Swapping side chains on a minibinder for an FMN-binding protein

The target is a pyridoxamine 5'-phosphate oxidase-related FMN-binding protein from Catenulispora.

Target sequence: MELLDHLSDADRQRVLGRLNSNLMVWLTTVRPDGQPVSVPVWFLAREDGTLLIYSRANKAKLANIAANPKVSLGLDVTDIGRNIVRLEGVAHHDPSLPRAHEHPAFLAKYIERMGAMFDTPENFGDQFTAGLVIQLTKVYVG

Starting binder: NVDEEELEELIDYLRSYLEEYLKDNDIDDEDSELYYSAFSNLVKHFKKNGVSLKELVEGFFEFIQIMQ

A model of the two together, with the target as the first chain:
């Protein structure tokens, strides 16, 4: 992921580790009236510098990115604000993506949780039909 | 290793929380059925696999969040 090339080796490994292991990221989108809204989502960080998210159809985040594709993403921090990973990117809905249960890397990351909440990965994929791709443009570490 | 009475009390609490959450967020009846189905699956999964009460609570709020 070339976006991280300016980081020290330690910071790069910390960011990559968190992107790989953390289950949730806070996705911030902007409503047409200008109000930022943050919701937590599952995500897959890909080696090409994108994040993959599957959303339920007809949710506010989809309409927001269609009108304004600029997004912010933040991973959780410690109590004192340590281990900051904040990302910026440009988001779009990609109907050419496979369903979530047919995307091998996304399935591998979330298969246990899909089973726990939705009984089967296919049931999750049938509900979370909107594939979103976020091209990352900036990383901030703390 | 999970106390059955404590588990059922937690399930009842989470069910009540879900009912209030759906009402407070104006979730329609059709969409509410999806939430209850997922809750039922989560409870079934917990009872079958014997995970901790903490994990049940964490799974519950995770599913609430991703349904947004």
């Amino acid at each position: 992921m070339e976006l991280l090339d300016h980081l020290s080796d330690a910071d790069r490994q910390r960011v990559l580790g968190r992107l790989n292991s953390n289950l949730m990221v806070w996705l911030t989108t902007v409503r047409p009236d200008g109000q930022p809204v943050s919701v937590p989502v599952w995500f897959l960080a890909r080696e090409d510098g994108t994040l993959l998210i599957y959303s339920r159809a007809n949710k506010a985040k989809l309409a927001n990115i269609a009108a304004n594709p600029k997004v912010s993403l933040g991973l959780d921090v410690t109590d004192i604000g340590r281990n900051i990973v904040r990302l910026e990117g440009v988001a779009h809905h990609d109907p050419s993506l496979p369903r979530a249960h047919e995307h091998p890397a996304f399935l591998a990351k979330y298969i246990e949780r899909m089973g726990a909440m939705f009984d089967t990965p296919e049931n999750f994929g049938d509900q979370f039909t909107a594939g979103l791709v976020i091209q990352l443009t900036k990383v901030y570490v703390g | 290793n999970v106390d059955e009475e404590e588990l059922e009390e937690l399930i009842d609490y989470l069910r009540s929380y879900l009912e209030e959450y759906l009402k407070d967020n104006d979730i329609d009846d059709e969409d509410s059925e999806l939430y209850y189905s997922a809750f039922s699956n989560l409870v079934k999964h917990f009872k079958k696999n014997g995970v901790s009460l903490k994990e049940l609570v964490e799974g519950f709020f995770e599913f609430i969040q991703i349904m947004q």

All structures and binding changes here are computed, with a model judging predicted interfaces, and none is measured.

Variant 1. What do Leu42Ile in the binder's second helix and Gln65Met in its third do to the starting design? Prediction: a large gain. Ile42 keeps the backbone hydrogen bond to target Ala116 but rests its side chain on target Met117 instead. Gln65 lay against target Pro40, and Met65 reaches Met24 as well. A nonpolar side chain plausibly suits that greasy patch better than an amide, though either swap could be responsible. Both enter the incumbent, the best design so far.

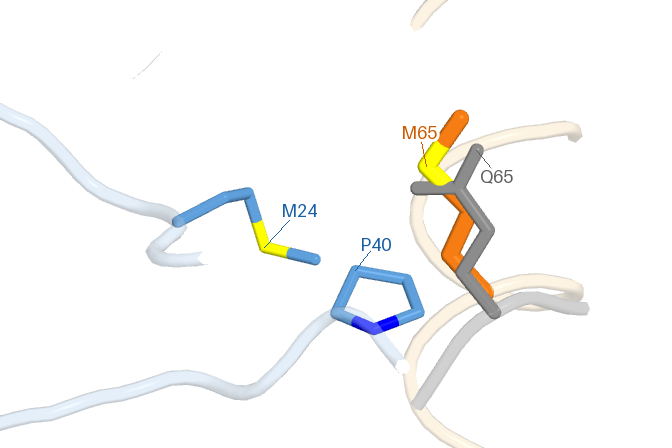
Gln65Met beside target Met24 and Pro40, with the old side chain gray, the new one orange and target residues blue. The close-ups each come from a single predicted structure, whose polar contacts are dashed; the discussion ignores those that don't recur across predictions.

Variant 2. How does the incumbent take Gly59Trp and Met67Trp, both in the third helix? Prediction: the variant is far inferior by the score. Gly59 only grazed target Met117, whereas Trp59 spreads over Glu112, Arg113 and Ala116. Trp67 keeps methionine's contacts and adds target Phe118, which binder Leu34 and Phe63 no longer touch. The bulky rings may displace their neighbors. Both are dropped.

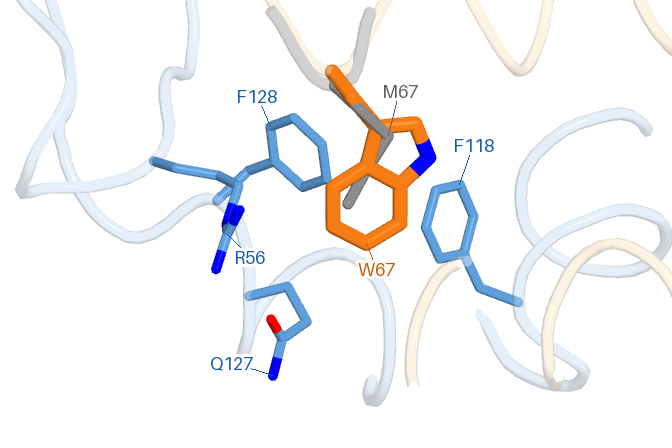
Met67Trp with target Arg56, Phe118, Gln127 and Phe128.

Variant 3. What follows from Ala38Leu in the second helix, Glu62Asp in the third and Gln68Tyr at the tail? Prediction: a large loss. Glu62 made a hydrogen bond to target Trp42 and a salt bridge to Arg113, and the shorter aspartate makes neither. Tyr68 gives up a backbone bond to target Lys61. Leu38 reaches target Phe118, but binder residues 41 and 42 lose their bonds to the target backbone. The incumbent stands.

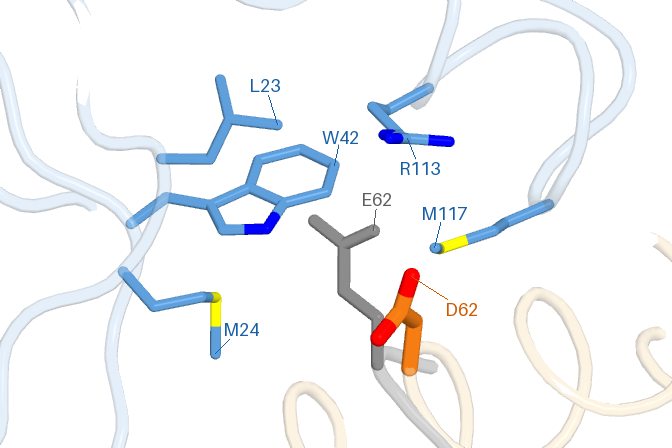
Glu62Asp with target Leu23, Met24, Trp42, Arg113 and Met117.

Variant 4. What about Leu34Gln in the second helix with Met67Asp in the third? Prediction: by the score, this pair is much inferior. Gln34 trades target Phe118 for a hydrogen bond to Arg56. Asp67 forms salt bridges with target Arg56 and Lys59 but leaves Phe128, and binder Asp31 loses its own bridge to Arg56. The new polar pairings apparently fail to repay the lost nonpolar packing, and neither swap is kept.

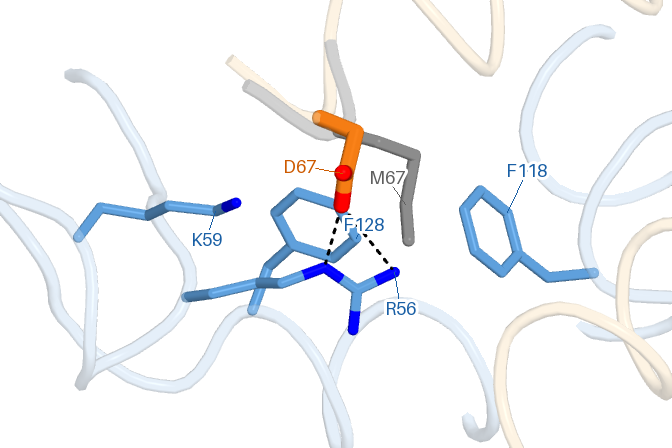
Met67Asp with target Arg56, Lys59, Phe118 and Phe128.

Variant 5. How do Leu18Ala in the first helix and Gly59Leu in the third fare? Prediction: a clear gain. Binder position 18 has no lasting target contact either way. Leu59 settles on target Ala116, where glycine offered no side chain, and leucine also favors a helix more than glycine does. Nearby, binder Lys44 gains a salt bridge with target Asp119. Leu59 is the likelier cause, although it is not tested alone. Both swaps join the incumbent.

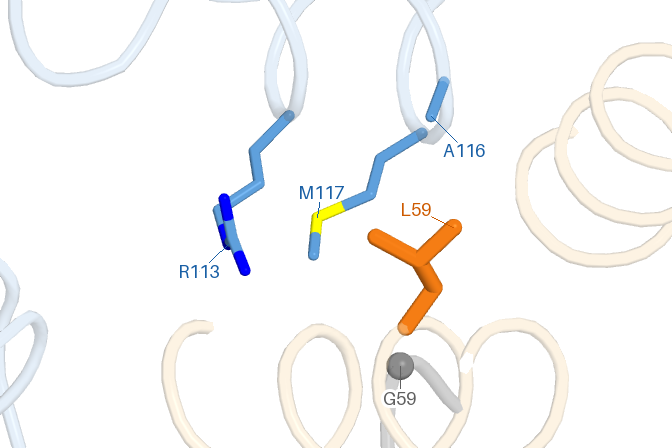
Gly59Leu with target Arg113, Ala116 and Met117.

Variant 6. What comes of Asp31Glu and Glu33Lys in the second helix? Prediction: essentially no change. Glu31 bridges to target Arg56 just as aspartate did, so either length of acid seems to serve. Binder position 33 stays clear of the target, which may be why reversing its charge matters little. The incumbent is retained.

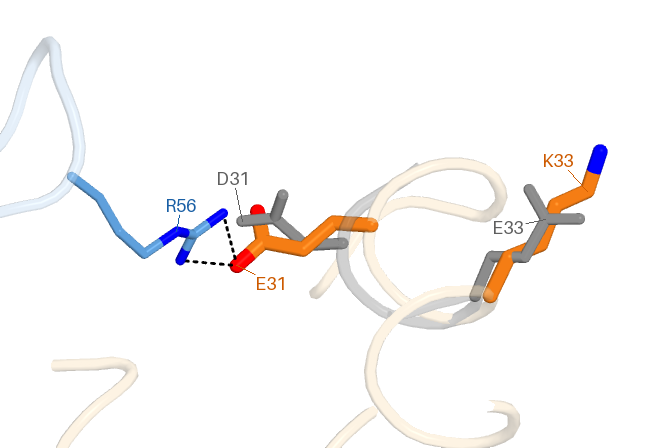
Asp31Glu and Glu33Lys, with target Arg56.

Variant 7. What happens with Met67Leu and Gln68Tyr at the binder's C-terminal end? Prediction: the score marks the variant as far inferior. Leu67 keeps the backbone bond to target Lys59 but loses methionine's packing against Arg56 and Phe128. Tyr68 lies on target Val39 and Pro40, as glutamine did, and adds a backbone bond to Lys61. This points toward position 67, where branched leucine may lack the reach of methionine. Both swaps are discarded.

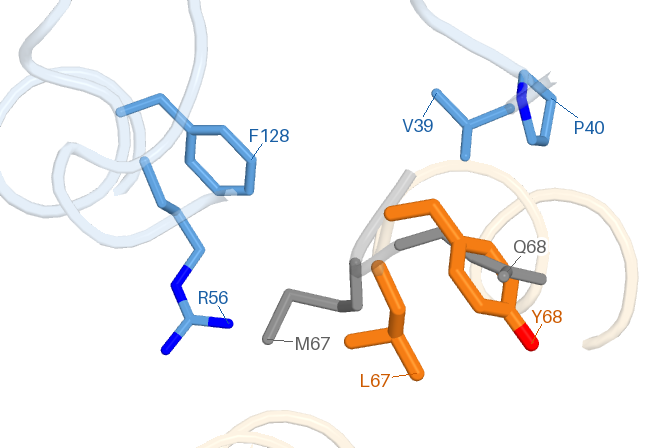
Gln68Tyr and Met67Leu with target Val39, Pro40, Arg56 and Phe128.

Variant 8. Where do Ala38Val and Asn41His in the second helix, plus Ile66Lys in the third, leave the design? Prediction: at a large loss. The model finds no reliable binding arrangement, so the new contacts are unknown. Ile66 had nestled among target Met24, Trp42, Phe118 and Phe128, where burying a charge would probably be costly. The variant also replaces Asn41, which bonded to the backbone of target Met117. Nothing carries forward.

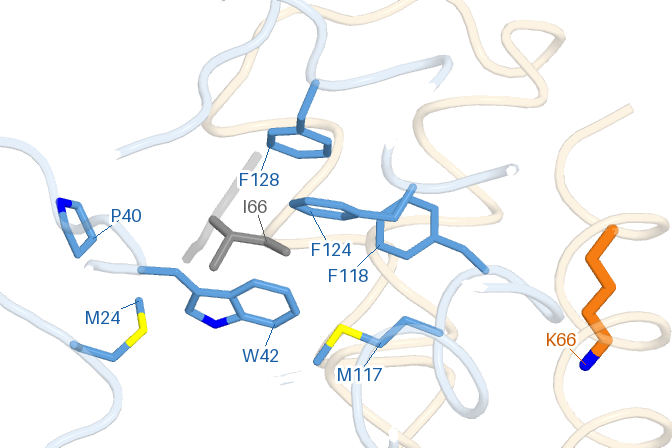
Ile66Lys, laid onto the earlier design's pose, with target Met24, Pro40, Trp42, Met117, Phe118, Phe124 and Phe128.

Variant 9. What is the effect of Asn41Ile in the second helix with Glu62Ile and Met65Trp in the third? Prediction: a heavy loss, with no trustworthy placement on the target. Isoleucine's side chain cannot supply the bond from Asn41 to the target backbone, or those from Glu62 to target Trp42 and Arg113. Tryptophan may also crowd target Met24 and Pro40. These possible causes cannot be separated, and the incumbent stays.

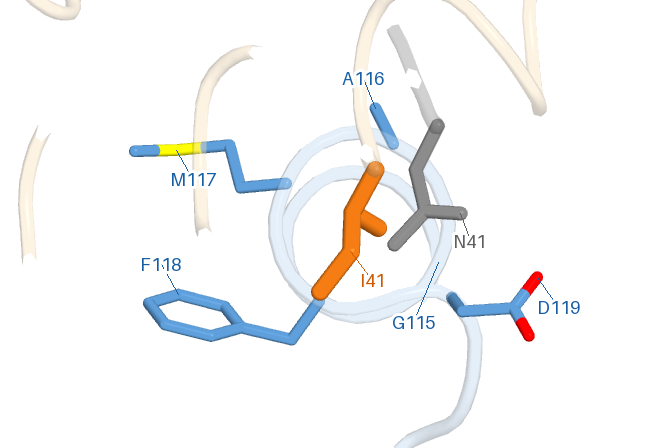
Asn41Ile with target Gly115, Ala116, Met117, Phe118 and Asp119.

Variant 10. How does the second helix respond to Phe39Leu, His45Tyr and Phe46Gln? Prediction: the variant is clearly superior by the score. His45 touched only target Ala116. The longer Tyr45 keeps that contact, lies against Glu112 and hydrogen-bonds to it. Binder positions 39 and 46 make no persistent target contact before or after, so tyrosine is the natural explanation, though effects on the binder's own fold remain possible. All three pass into the incumbent.

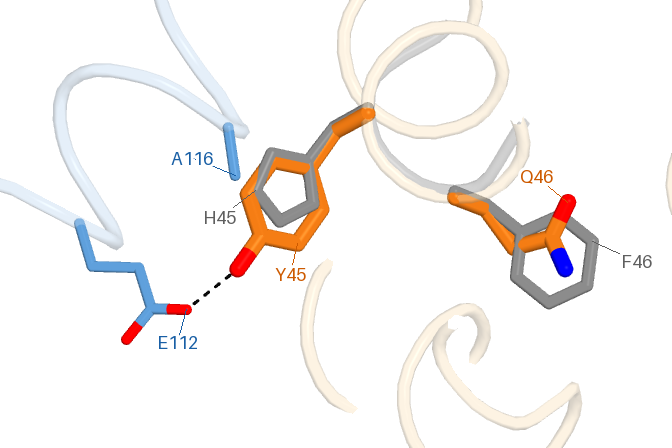
His45Tyr and Phe46Gln, with target Glu112 and Ala116.

Variant 11. What do Ala38Gly in the second helix and Met67Asn in the third bring? Prediction: a large loss. Asn67 still touches target Arg56 and bonds through its backbone to Lys59, but it loses Phe128, as aspartate and leucine did. Ala38 only brushed the target, so glycine changes little there, although it may loosen the helix. Neither is adopted.

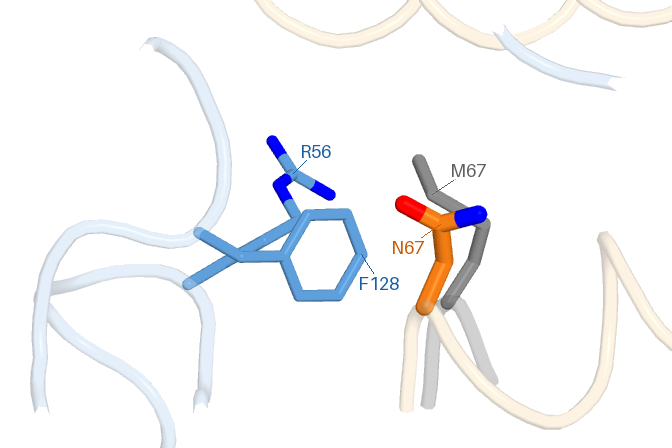
Met67Asn with target Arg56 and Phe128.

Variant 12. How does Asn41Asp in the second helix do alongside Glu62Asp and Phe63Val in the third? Prediction: it is greatly inferior by the score. Asp41 cannot donate asparagine's hydrogen bond to the backbone of target Met117, and it brings a negative charge close to Asp119. Asp62 holds the bridge to target Arg113 this time but again misses Trp42. Val63 keeps target Met117 and loses Phe118. Each swap gives something up, and the incumbent remains.

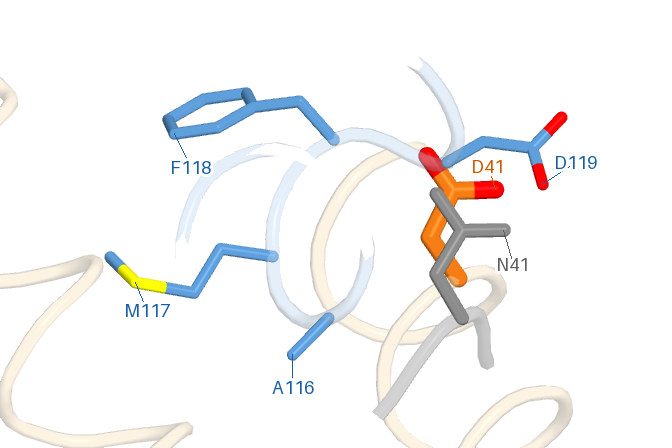
Asn41Asp with target Ala116, Met117, Phe118 and Asp119.

Variant 13. What results from Glu62Pro and Met65Lys in the third helix? Prediction: a large loss, and the model cannot settle on a complex. Proline removes the acid that engaged target Trp42 and Arg113, and it tends to disrupt helices. Lysine puts a charge where methionine covered target Met24 and Pro40. Either could be enough, and both are set aside.

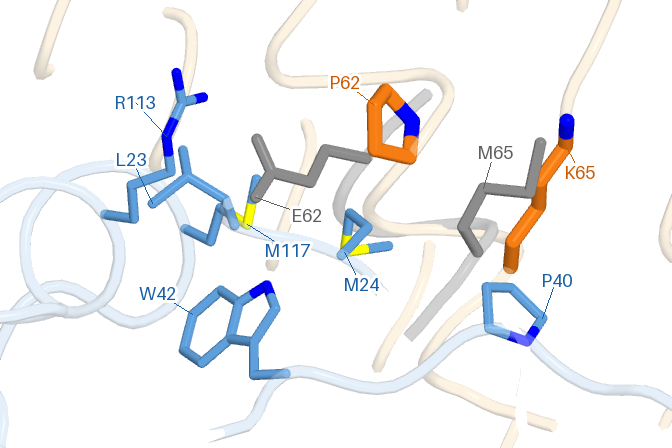
Glu62Pro and Met65Lys with target Leu23, Met24, Pro40, Trp42, Arg113 and Met117.

Variant 14. How do Asp31Ser, Ile42Thr and Tyr45Val, all along the second helix, compare with the incumbent? Prediction: they are far inferior by the score. Ser31 cannot form the salt bridge to target Arg56. Thr42 loses both the packing on target Met117 and the backbone bond to Ala116. Val45 keeps target Ala116 but falls short of Glu112. The smaller side chains seem to weaken the helix's hold along its length, and none is kept.

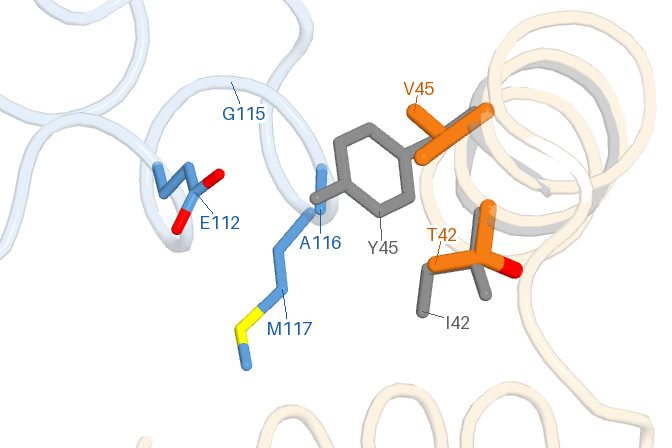
Tyr45Val and Ile42Thr with target Glu112, Gly115, Ala116 and Met117.

Variant 15. And Asp31Glu with Tyr45Phe, in the same helix? Prediction: the score is about level. Glu31 again preserves the bridge to target Arg56. Phe45 lacks the hydroxyl that bonded to target Glu112, yet still rests on Glu112 and Ala116. This suggests that the ring's packing matters more here than the hydrogen bond. The incumbent keeps Asp31 and Tyr45.

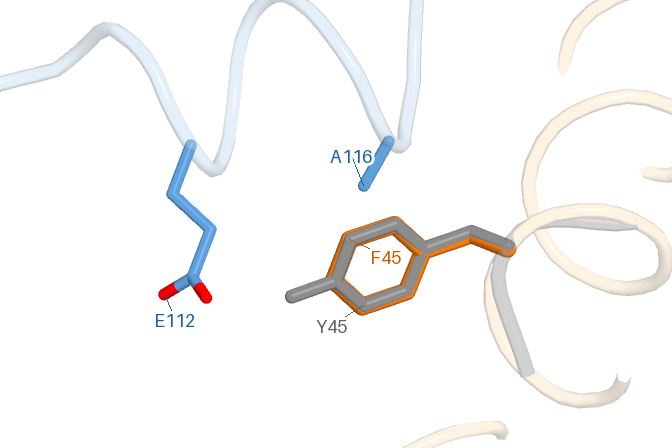
Tyr45Phe with target Glu112 and Ala116.

Variant 16. What do Leu59Asp, Met65Val and Ile66Val do in the third helix? Prediction: they bring a large loss. Asp59 exchanges packing on target Ala116 for a salt bridge with Arg113. Val65 still touches target Met24 and Pro40, but Val66 no longer reaches Met24. Binder residues 41 and 42 also lose their bonds to the target backbone. A new charge pair seems poor compensation for thinner packing, so the incumbent is unchanged.

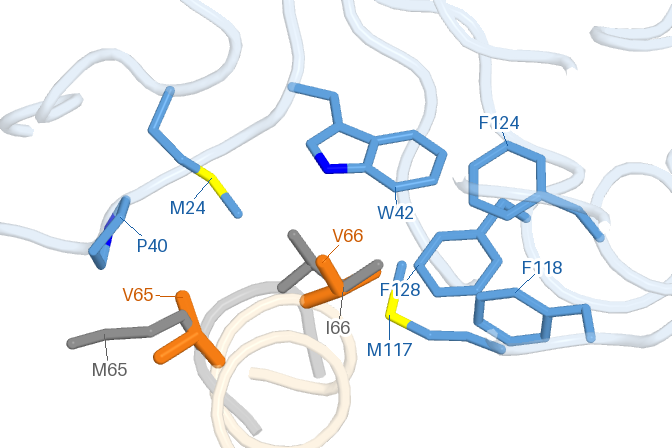
Ile66Val and Met65Val with target Met24, Pro40, Trp42, Met117, Phe118, Phe124 and Phe128.

Variant 17. What is the outcome of Asn41Arg in the second helix and Ile66Met in the third? Prediction: a variant much inferior by the score. Arg41 lies against target Phe118 and Asp119 without forming a salt bridge, and the bond to the Met117 backbone disappears. Met66 keeps target Trp42 and Phe128 and finds Phe124, but leaves Met24 and Phe118. Shape may matter in this pocket as well as greasiness. Both swaps are dropped.

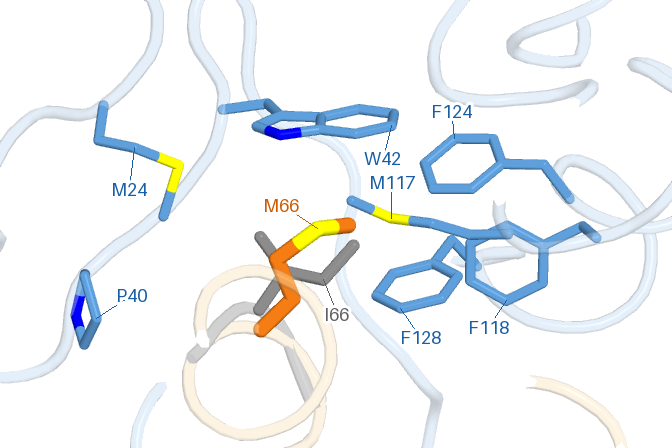
Ile66Met with target Met24, Pro40, Trp42, Met117, Phe118, Phe124 and Phe128.

Variant 18. How does Asn41Asp in the second helix fare when paired with Phe63Tyr in the third? Prediction: a clear loss. Tyr63 preserves phenylalanine's packing on target Met117 and Phe118. Asp41 again forfeits the bond to the target backbone and sits near the like charge of Asp119, making it the likelier cause. The loss is milder than in variant 12, perhaps because binder Glu62 and a ring at 63 survive. The incumbent holds.

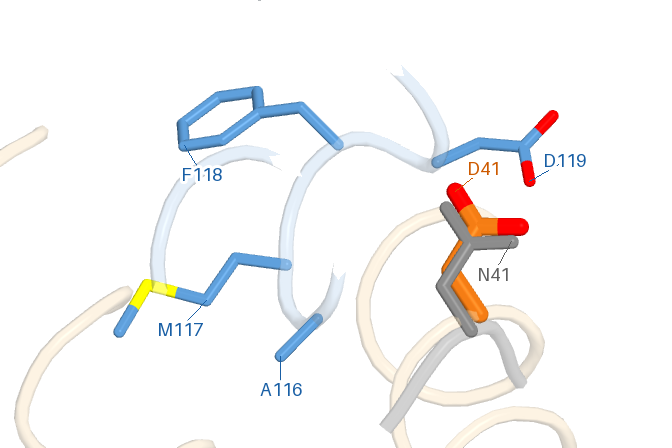
Asn41Asp with target Ala116, Met117, Phe118 and Asp119.

Variant 19. What comes of Ala38Ile in the second helix with Phe63Leu in the third? Prediction: a large loss. Ile38 gains packing on target Met117 and Phe118, the residues that Phe63 covered, while Leu63 merely skims Met117. Binder Met67 also comes away from target Phe128. Added bulk at 38 does not appear to substitute for the ring at 63, and neither swap is kept.

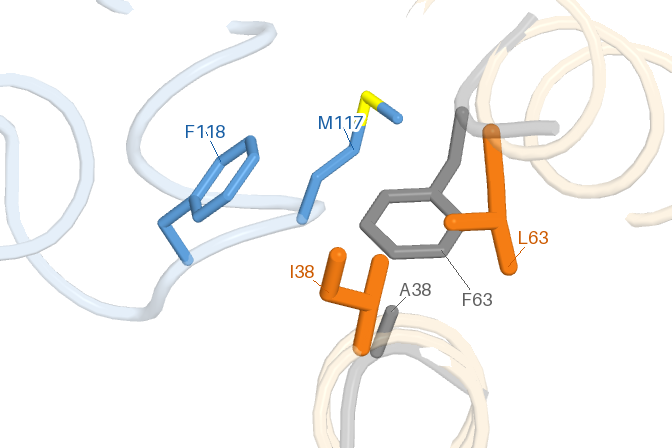
Ala38Ile and Phe63Leu with target Met117 and Phe118.

The best design overall is variant 10, which carries Leu18Ala, Phe39Leu, Leu42Ile, His45Tyr, Phe46Gln, Gly59Leu and Gln65Met. It is far superior to the start by the score, and its interface is predicted with confidence.

Final binder: NVDEEELEELIDYLRSYAEEYLKDNDIDDEDSELYYSALSNIVKYQKKNGVSLKELVELFFEFIMIMQ

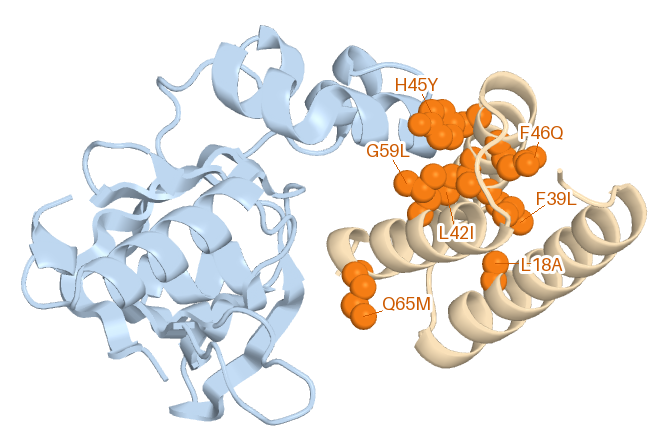
The whole final complex, with the target pale blue, the binder pale orange and side chains that differ from the start as orange spheres.

What does this target want from a binder? Since the swaps come in groups, preferences at single positions are inferences. The predictions favor well-fitted nonpolar side chains on the third helix: Ile66 among target Met24, Trp42, Phe118 and Phe128, Met65 over target Met24 and Pro40, and Met67 reaching target Arg56 and Phe128. They also favor an aromatic ring at 63 against target Met117 and Phe118, and Leu59 on target Ala116. The second helix contributes Ile42 on target Met117, Leu34 on target Gln127, and tyrosine or phenylalanine at 45 across target Glu112 and Ala116.

The favored polar residues are Glu62, long enough to engage both target Trp42 and Arg113, Asn41 as a donor to the target's Met117 backbone, and either acid at 31 for target Arg56. Binder Lys44 pairs with target Asp119, and the backbone of binder Gln68 bonds to target Lys61.

The predictions discourage charges at binder positions 59, 65, 66 and 67, an acid at 41 beside target Asp119, and shorter side chains at 62 or 63. Every variant that replaces Ala38 is also a predicted loss. Extra contacts alone are a poor guide, since variants with added tryptophans or new salt bridges come out inferior when existing packing is disturbed.